Researcher: A tryptophan on a beta strand marks this site on the target, a bacterial WGR domain-containing protein. The binder is a nanobody, and both chains are numbered sequentially, without an antibody scheme.

The target is: MAKRRRYLTARLPDGYVKTIGPTASPFTHYWRIVATLANGKTEVFWGHTATLAEAKRKRLALDDAARQRGWRDHRFEIVALEASDTPPE

The starting nanobody is: EVQLLESGGGEVQPGGSLRLSCAASGFTVVSTSTHWYRQAPGKQREWVSTITFDGVAYYAESVKGRFTISRDNAKNTLYLQMSSLRAEDTAVYYCARDGMYDEDVYVWGQGTLVTVKP

Predicted structure:
């Protein structure tokens, strides 16, 4: 299905806001992980998925990767994207 | 550290084919979703295709049936097979991966130019 070009905004409960676009991409969810790697560095990874189910699969894959790579800690967040025809600022 | 390098662009006649490559370093392509975008002269960058970390492909309506996204895990490389090329496909093509740090944008390559002669 064709998507109109629009802005897609993630709003996390902590007040963090992330916007991409304008885009025709099919994304509906944003995910973010904040991780302390085995070497003690903190890394942030984020991206978008087309469905909630994909975001949940991403969480499971990252939980497994974190164990395999010896990450000391991580927090994974998923939020639905809010679409708008204009930039939210 | 994290790098994406596109190649395979060039000039082609309408109806022709090209295969673009995106060599990744500093991460594995199976650990993240990866994307192709393009930017035609004078236009905004537009989404073309995504392959998810678990292998599901999505395409912009304008390229469905003509473009195929894929990856080779052993070579850590993302591909875009383009066929039935049209003049409106002329653009610089970029590969991208999901973001890192608190940056506002995906991690992008430098781009490779595809020119479809009118």
């Amino acid at each position: 299905m064709a998507k109109r070009r629009r802005y897609l905004t993630a709003r996390l409960p902590d007040g963090y806001v992330k916007t991409i676009g304008p885009t025709a991409s099919p994304f509906t969810h944003y995910w973010r992980i904040v991780a302390t790697l085995a070497n003690g560095k903190t890394e942030v990874f984020w991206g978008h998925t087309a469905t909630l189910a994909e975001a949940k699969r991403k969480r499971l894959a990252l939980d497994d990767a974190a164990r395999q790579r010896g990450w000391r800690d991580h927090r994974f967040e998923i939020v639905a994207l809010e679409a708008s025809d204009t930039p939210p600022e | 550290e994290v790098q994406l390098l596109e190649s395979g662009g060039g000039e082609v006649q309408p109806g022709g084919s090209l295969r673009l490559s995106c060599a990744a370093s500093g991460f594995t392509v199976v650990s993240t979703s990866t994307h192709w975008y393009r930017q035609a002269p004078g236009k905004q960058r537009e989404w073309v295709s995504t392959i998810t970390f678990d292998g599901v492909a999505y395409y912009a309506e304008s390229v469905k049936g003509r473009f195929t996204i894929s990856r080779d895990n052993a070579k850590n490389t993302l591909y875009l097979q383009m066929s039935s090329l049209r003049a409106e496909d002329t653009a610089v093509y970029y590969c991208a991966r999901d973001g890192m740090y608190d940056e506002d944008v995906y991690v992008w390559g430098q781009g490779t130019l595809v020119t479809v002669k009118p």

Modeller: All structures and outcomes here are computed, with nothing measured in a lab. The binder's CDR3 loop pairs with the target strand carrying Trp46, while CDR2 meets a target helix bearing Glu54, Arg57 and Lys58. Each candidate is compared with the parent, the best binder so far.

Researcher: What does glycine 99 to leucine do in CDR3?

Modeller: The binder's Gly99 makes a backbone-to-backbone hydrogen bond with target Trp46. The mutation is predicted to be severely damaging, and no reliable pose emerges. A side chain may prevent the two backbones from drawing together.

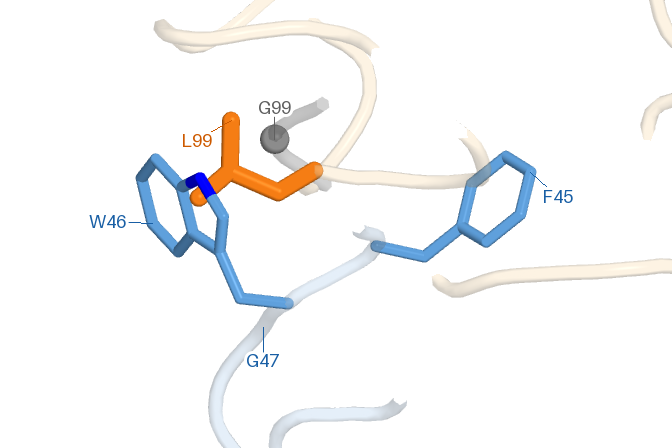
Glycine 99 to leucine is overlaid on the parent's pose, with the old residue gray, the new one orange, and target Phe45, Trp46 and Gly47 blue. Throughout, dashed lines are the polar contacts of just the one model drawn; the text goes by what most predictions agree on, which may be fewer bonds.

Researcher: And glycine 99 to arginine?

Modeller: The same backbone bond is at stake, and binding is predicted to weaken greatly. The binder's placement becomes uncertain. A charged side chain fares like a greasy one, which suggests a problem of space.

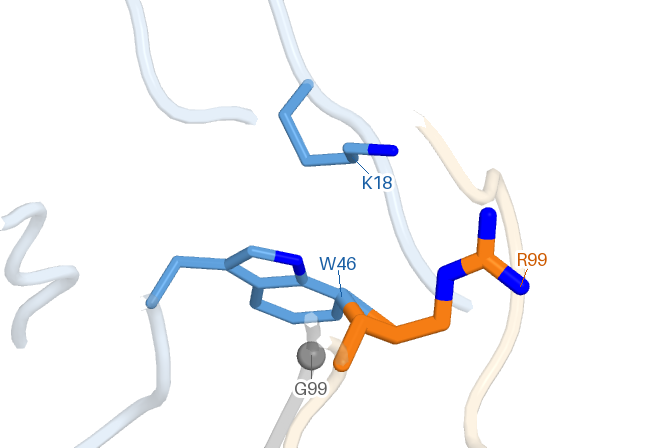
Glycine 99 to arginine appears with target Lys18 and Trp46.

Researcher: What about tyrosine 58 to glutamate in CDR2?

Modeller: This tyrosine rests against target Pro26, Ala50 and Glu54, and hydrogen-bonds to that glutamate. Its replacement is predicted to be highly damaging, with no dependable complex. Losing the ring probably costs packing, and the two acids may repel each other.

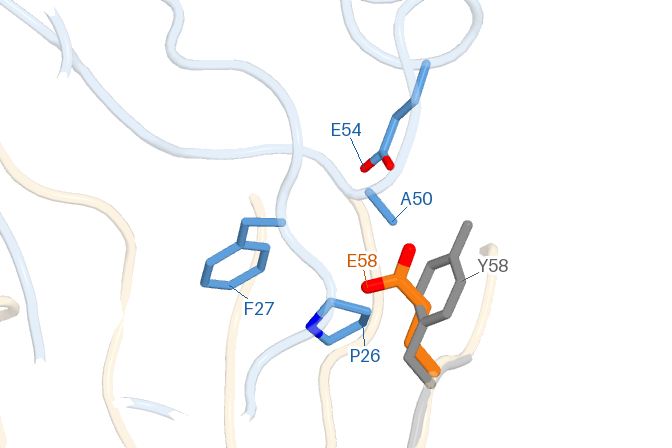
Tyrosine 58 to glutamate is shown with target Pro26, Phe27, Ala50 and Glu54.

Researcher: How does histidine 35 to valine fare in CDR1?

Modeller: The histidine lies against target Phe27. Valine is predicted to weaken binding. The pose is unresolved, but valine may be too short to reach that ring.

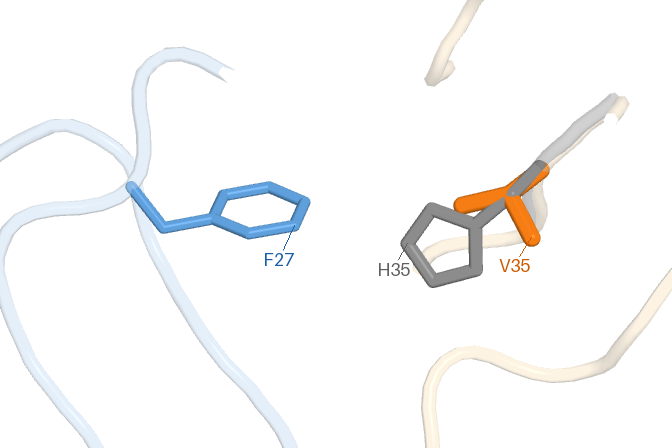
Histidine 35 to valine is overlaid on the parent's pose beside target Phe27.

Researcher: Tyrosine 101 to proline, in CDR3?

Modeller: The tyrosine's backbone pairs with that of target Val44. Proline is predicted to be damaging and leaves the docking uncertain. It lacks an amide hydrogen and restricts the backbone, either of which could disturb the pairing.

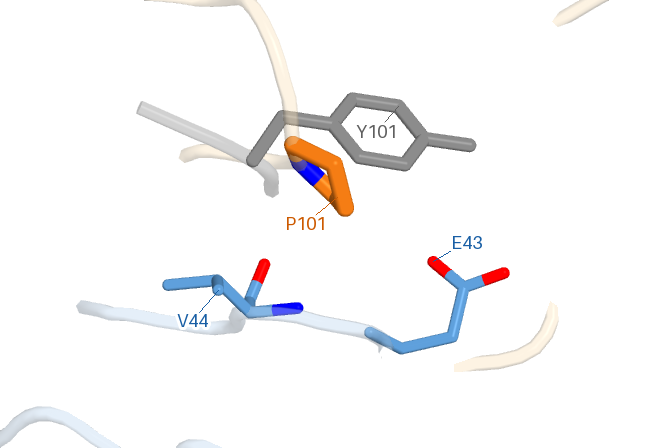
Tyrosine 101 to proline appears with target Glu43 and Val44.

Researcher: What happens with tyrosine 58 to threonine?

Modeller: This again replaces the ring touching target Pro26, Ala50 and Glu54. It is predicted to weaken binding sharply, and no clear pose results. Threonine is neutral, so the missing ring is a likelier common cause than charge.

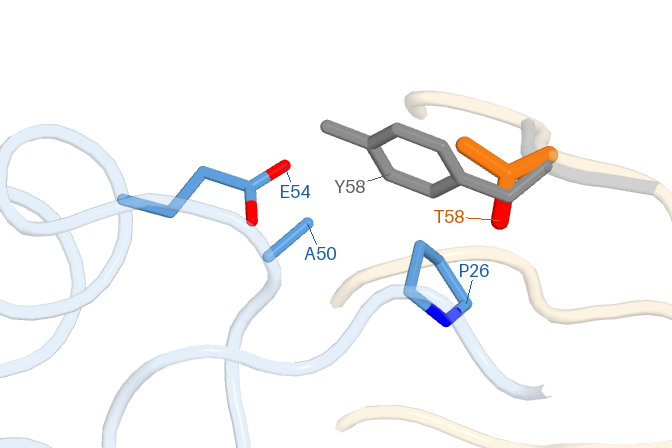
Tyrosine 58 to threonine is overlaid on the parent's pose near target Pro26, Ala50 and Glu54.

Researcher: And glycine 99 to methionine?

Modeller: In place of the glycine paired with target Trp46, methionine is predicted to be damaging, though less so than leucine or arginine. Its placement is also unreliable, so the milder penalty goes unexplained.

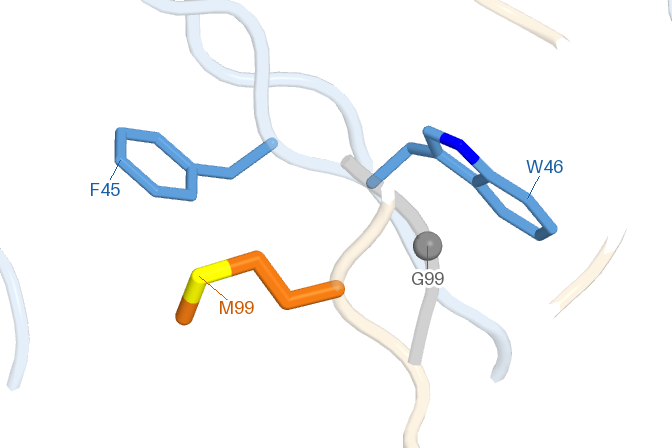
Glycine 99 to methionine is shown with target Phe45 and Trp46.

Researcher: What of aspartate 54 to phenylalanine in CDR2?

Modeller: The binder's Asp54 forms a salt bridge with target Arg57. This mutation is predicted to be very damaging, with no trustworthy pose. A bulky, nonpolar ring probably suits this charged helix face poorly.

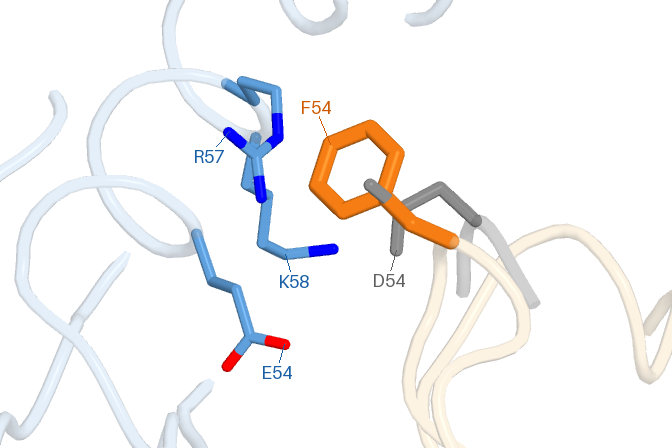
Aspartate 54 to phenylalanine appears with target Glu54, Arg57 and Lys58.

Researcher: Tyrosine 106 to tryptophan, in CDR3?

Modeller: The tyrosine contacts target Trp46 and His48 and hydrogen-bonds to the histidine. Binding is predicted to weaken. The new ring touches target Trp46 and Phe27 but gives up His48, suggesting that the new packing cannot repay the lost interactions.

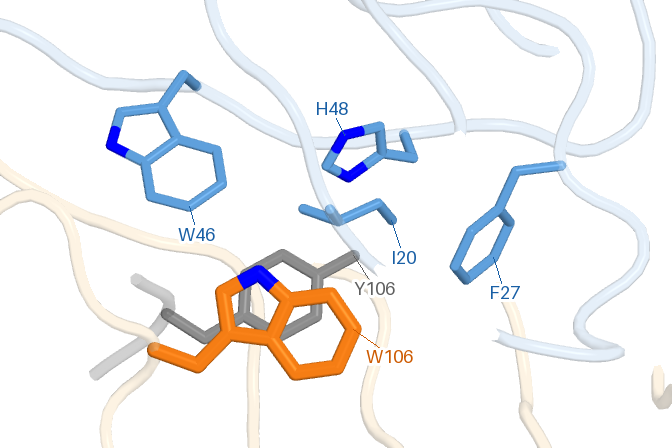
Tyrosine 106 to tryptophan is shown among target Ile20, Phe27, Trp46 and His48.

Researcher: How about arginine 97 to valine?

Modeller: This CDR3 arginine only grazes target Phe45. The mutation is predicted to be tolerated, with no clear gain, so the starting design remains the parent. Valine makes no lasting target contact, while target Glu54 trades its contacts with binder Tyr58 for packing against binder Thr52. The arginine apparently contributes little.

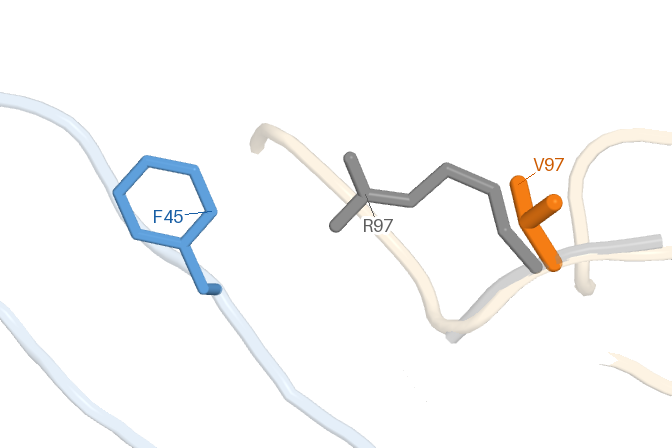
Arginine 97 to valine appears with target Phe45.

Researcher: And its neighbour, aspartate 98 to histidine?

Modeller: The aspartate sits against target Trp31 and Gly47. Histidine is predicted to weaken binding greatly. No convincing pose emerges, though the ring may be too large for that spot.

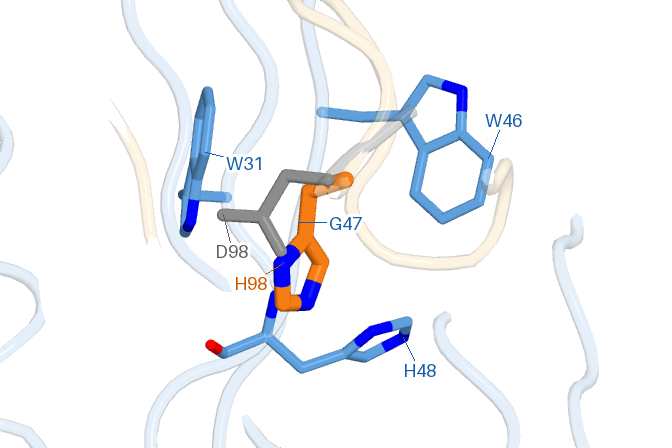
Aspartate 98 to histidine is overlaid on the parent's pose with target Trp31, Trp46, Gly47 and His48.

Researcher: What does glycine 99 to phenylalanine do?

Modeller: It adds a ring where the backbone meets target Trp46, and is predicted to be severely damaging. The complex is poorly defined. Despite the aromatic target residues nearby, there seems to be no room for another.

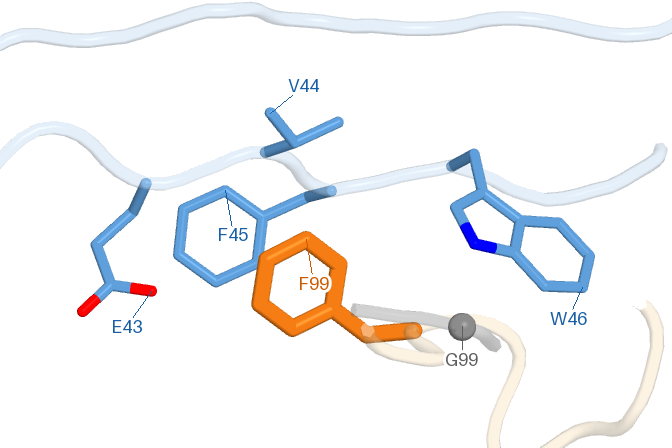
Glycine 99 to phenylalanine is overlaid on the parent's pose along target Glu43 through Trp46.

Researcher: Glycine 99 to valine?

Modeller: This puts a smaller side chain at the same bond to target Trp46. It too is predicted to weaken binding sharply, without a settled pose. Glycine's tiny size or backbone freedom probably explains why it beats every replacement tried.

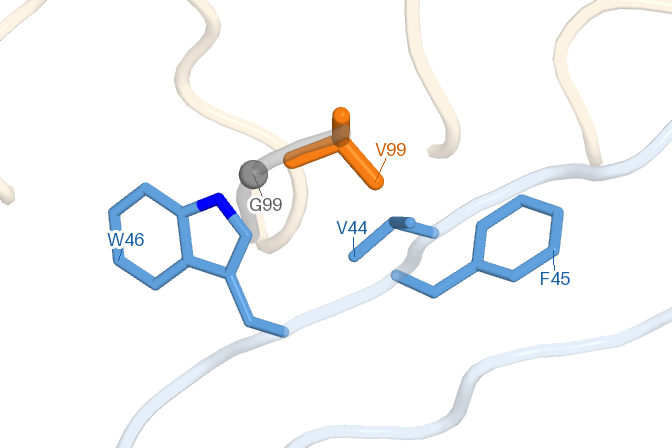
Glycine 99 to valine is shown with target Val44, Phe45 and Trp46.

Researcher: What about phenylalanine 53 to tryptophan in CDR2?

Modeller: The phenylalanine leans on target Arg57 and Lys58. Tryptophan is predicted to be damaging, and the binder cannot be placed reliably. The larger ring may fit less well against those long side chains.

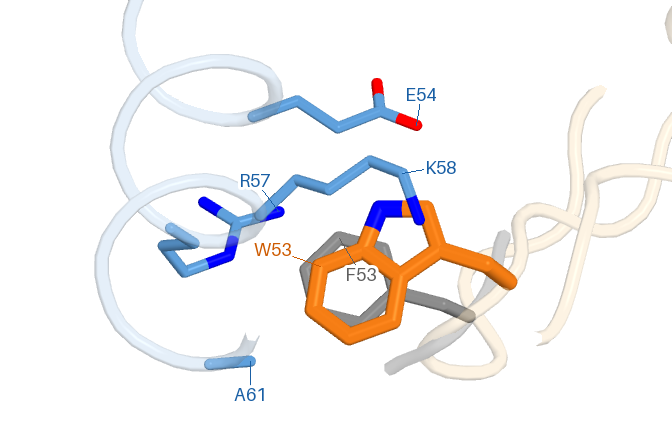
Phenylalanine 53 to tryptophan appears with target Glu54, Arg57, Lys58 and Ala61.

Researcher: And threonine 50 to tyrosine?

Modeller: This CDR2 threonine just brushes target Phe27. Tyrosine is predicted to be advantageous, and this candidate becomes the parent. The ring meets target Phe27 and Glu54, with hydrogen bonds to Glu54 and the target's His48 backbone, so it probably fills a gap while satisfying polar groups. Elsewhere, binder Asp98 gains a salt bridge to target Lys58 and leaves target Gly47, and binder Thr52 replaces binder Tyr58 against target Glu54.

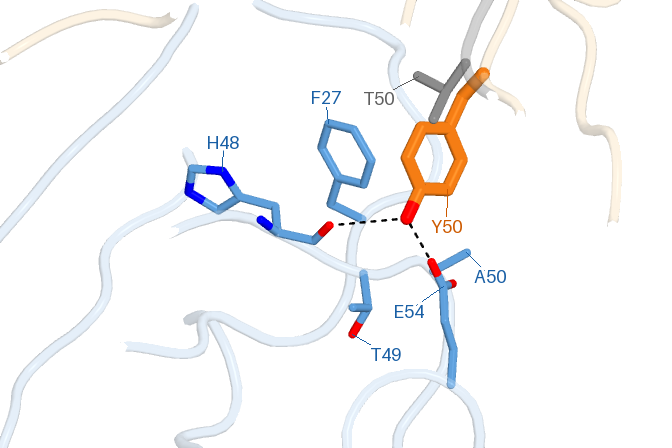
Threonine 50 to tyrosine is shown with target Phe27, His48, Thr49, Ala50 and Glu54.

Researcher: How does methionine 100 to glutamate fare in CDR3?

Modeller: The methionine rests on target Phe45. Glutamate is predicted to be tolerated but about level with the parent, so it is not kept. It still touches Phe45, perhaps through its carbon stem, and a backbone hydrogen bond appears between binder Glu103 and target Lys18.

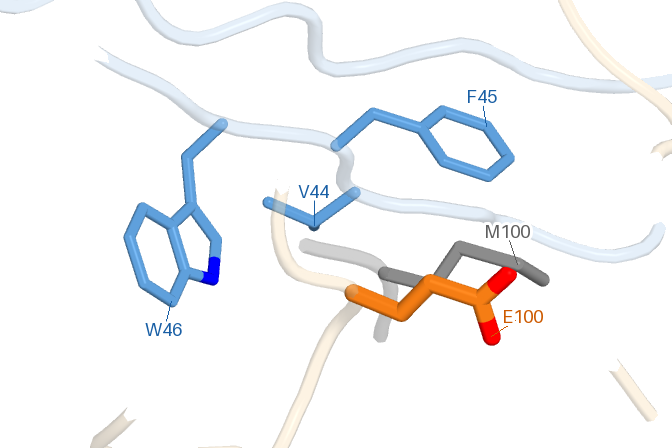
Methionine 100 to glutamate appears with target Val44, Phe45 and Trp46.

Researcher: Phenylalanine 53 to tyrosine?

Modeller: In this parent the ring contacts target Arg57, Lys58 and Ala61. Adding the hydroxyl is predicted to weaken binding. Tyrosine keeps those partners and adds a hydrogen bond to the Arg57 backbone, so the contacts do not explain the loss.

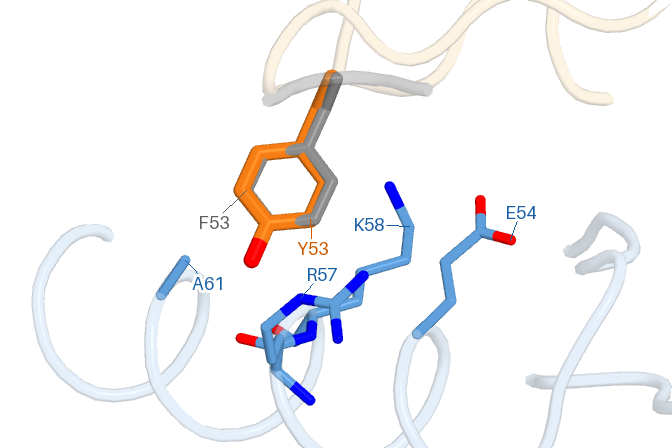
Phenylalanine 53 to tyrosine is shown with target Glu54, Arg57, Lys58 and Ala61.

Researcher: What happens with threonine 52 to glycine in CDR2?

Modeller: The threonine lies against target Glu54. Glycine is predicted to strengthen binding and is carried forward. It scarcely reaches that glutamate, but binder Phe53 now packs there and gains a backbone hydrogen bond to it, perhaps because the loop can settle closer. There are apparent costs: binder Asp54 loses its salt bridge to target Arg57 and nears the like-charged target Glu54, and binder Ser31 loses its backbone hydrogen bond to target Lys58.

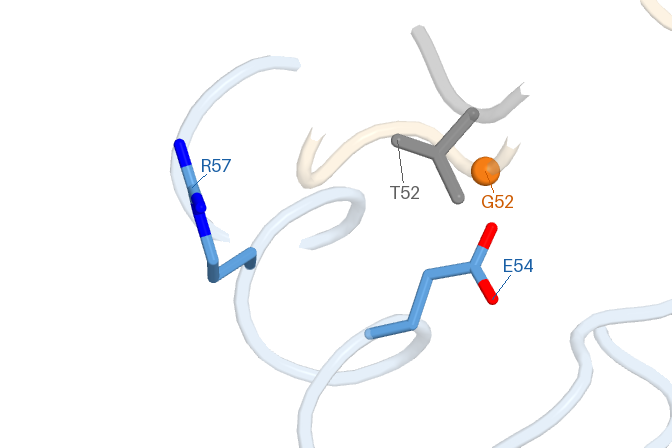
Threonine 52 to glycine appears with target Glu54 and Arg57.

Researcher: And valine 105 to phenylalanine in CDR3?

Modeller: The valine makes only glancing contact with target Lys18 and Trp46. The mutation is predicted to be advantageous and is kept. Phenylalanine itself only skims Trp46, but binder Val30 now touches target Leu62, and binder Met100 gains a backbone hydrogen bond to target Trp46. The benefit may be indirect, through the way the loops sit.

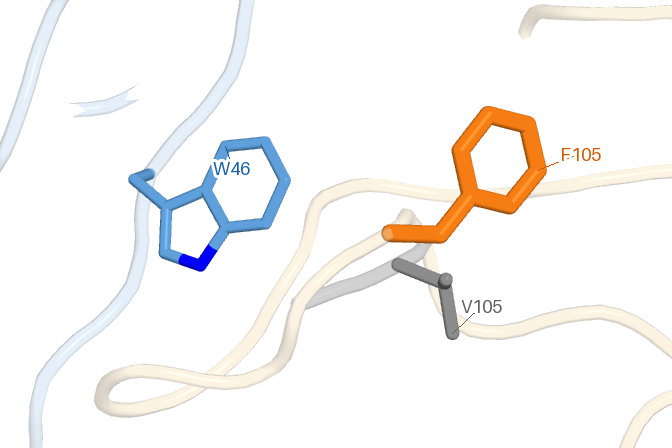
Valine 105 to phenylalanine is shown with target Trp46.

Researcher: Which candidate is best overall?

Modeller: The one combining threonine 50 to tyrosine, threonine 52 to glycine and valine 105 to phenylalanine. Together they are predicted to strengthen binding greatly over the start, with a confidently modelled interface.

Its sequence is: EVQLLESGGGEVQPGGSLRLSCAASGFTVVSTSTHWYRQAPGKQREWVSYIGFDGVAYYAESVKGRFTISRDNAKNTLYLQMSSLRAEDTAVYYCARDGMYDEDFYVWGQGTLVTVKP

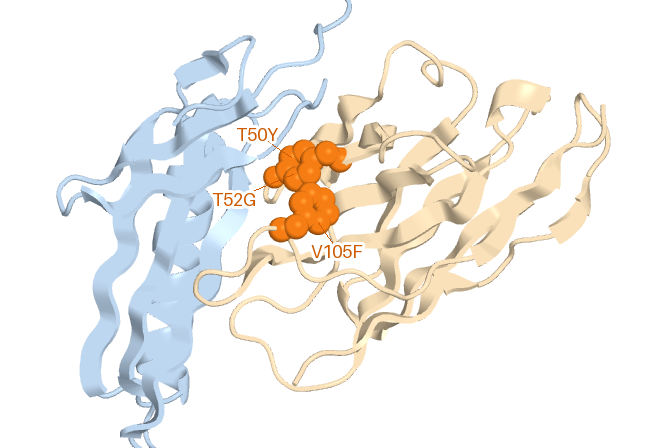
The whole final complex shows the target in pale blue and the binder in pale orange, with side chains that differ from the start as orange spheres.

Researcher: So what does this target want from a binder?

Modeller: Along the target strand, the predictions favor backbone pairing with Val44 and Trp46, with glycine at binder position 99 and no proline at 101. Nearby in the binder, they prefer aspartate to histidine at 98, phenylalanine to valine at 105, and tyrosine to tryptophan at 106. Positions 97 and 100 each accept the one substitution tried.

Around target Pro26 and Phe27, they favor the binder's rings at His35, Tyr50 and Tyr58, with Tyr50 adding hydrogen bonds. Against the helix, they favor the binder's small Gly52 beside Phe53 and Asp54. The changes they count against include adding a side chain at 99, removing the rings at 35 or 58, enlarging the ring at 53, and putting phenylalanine at 54.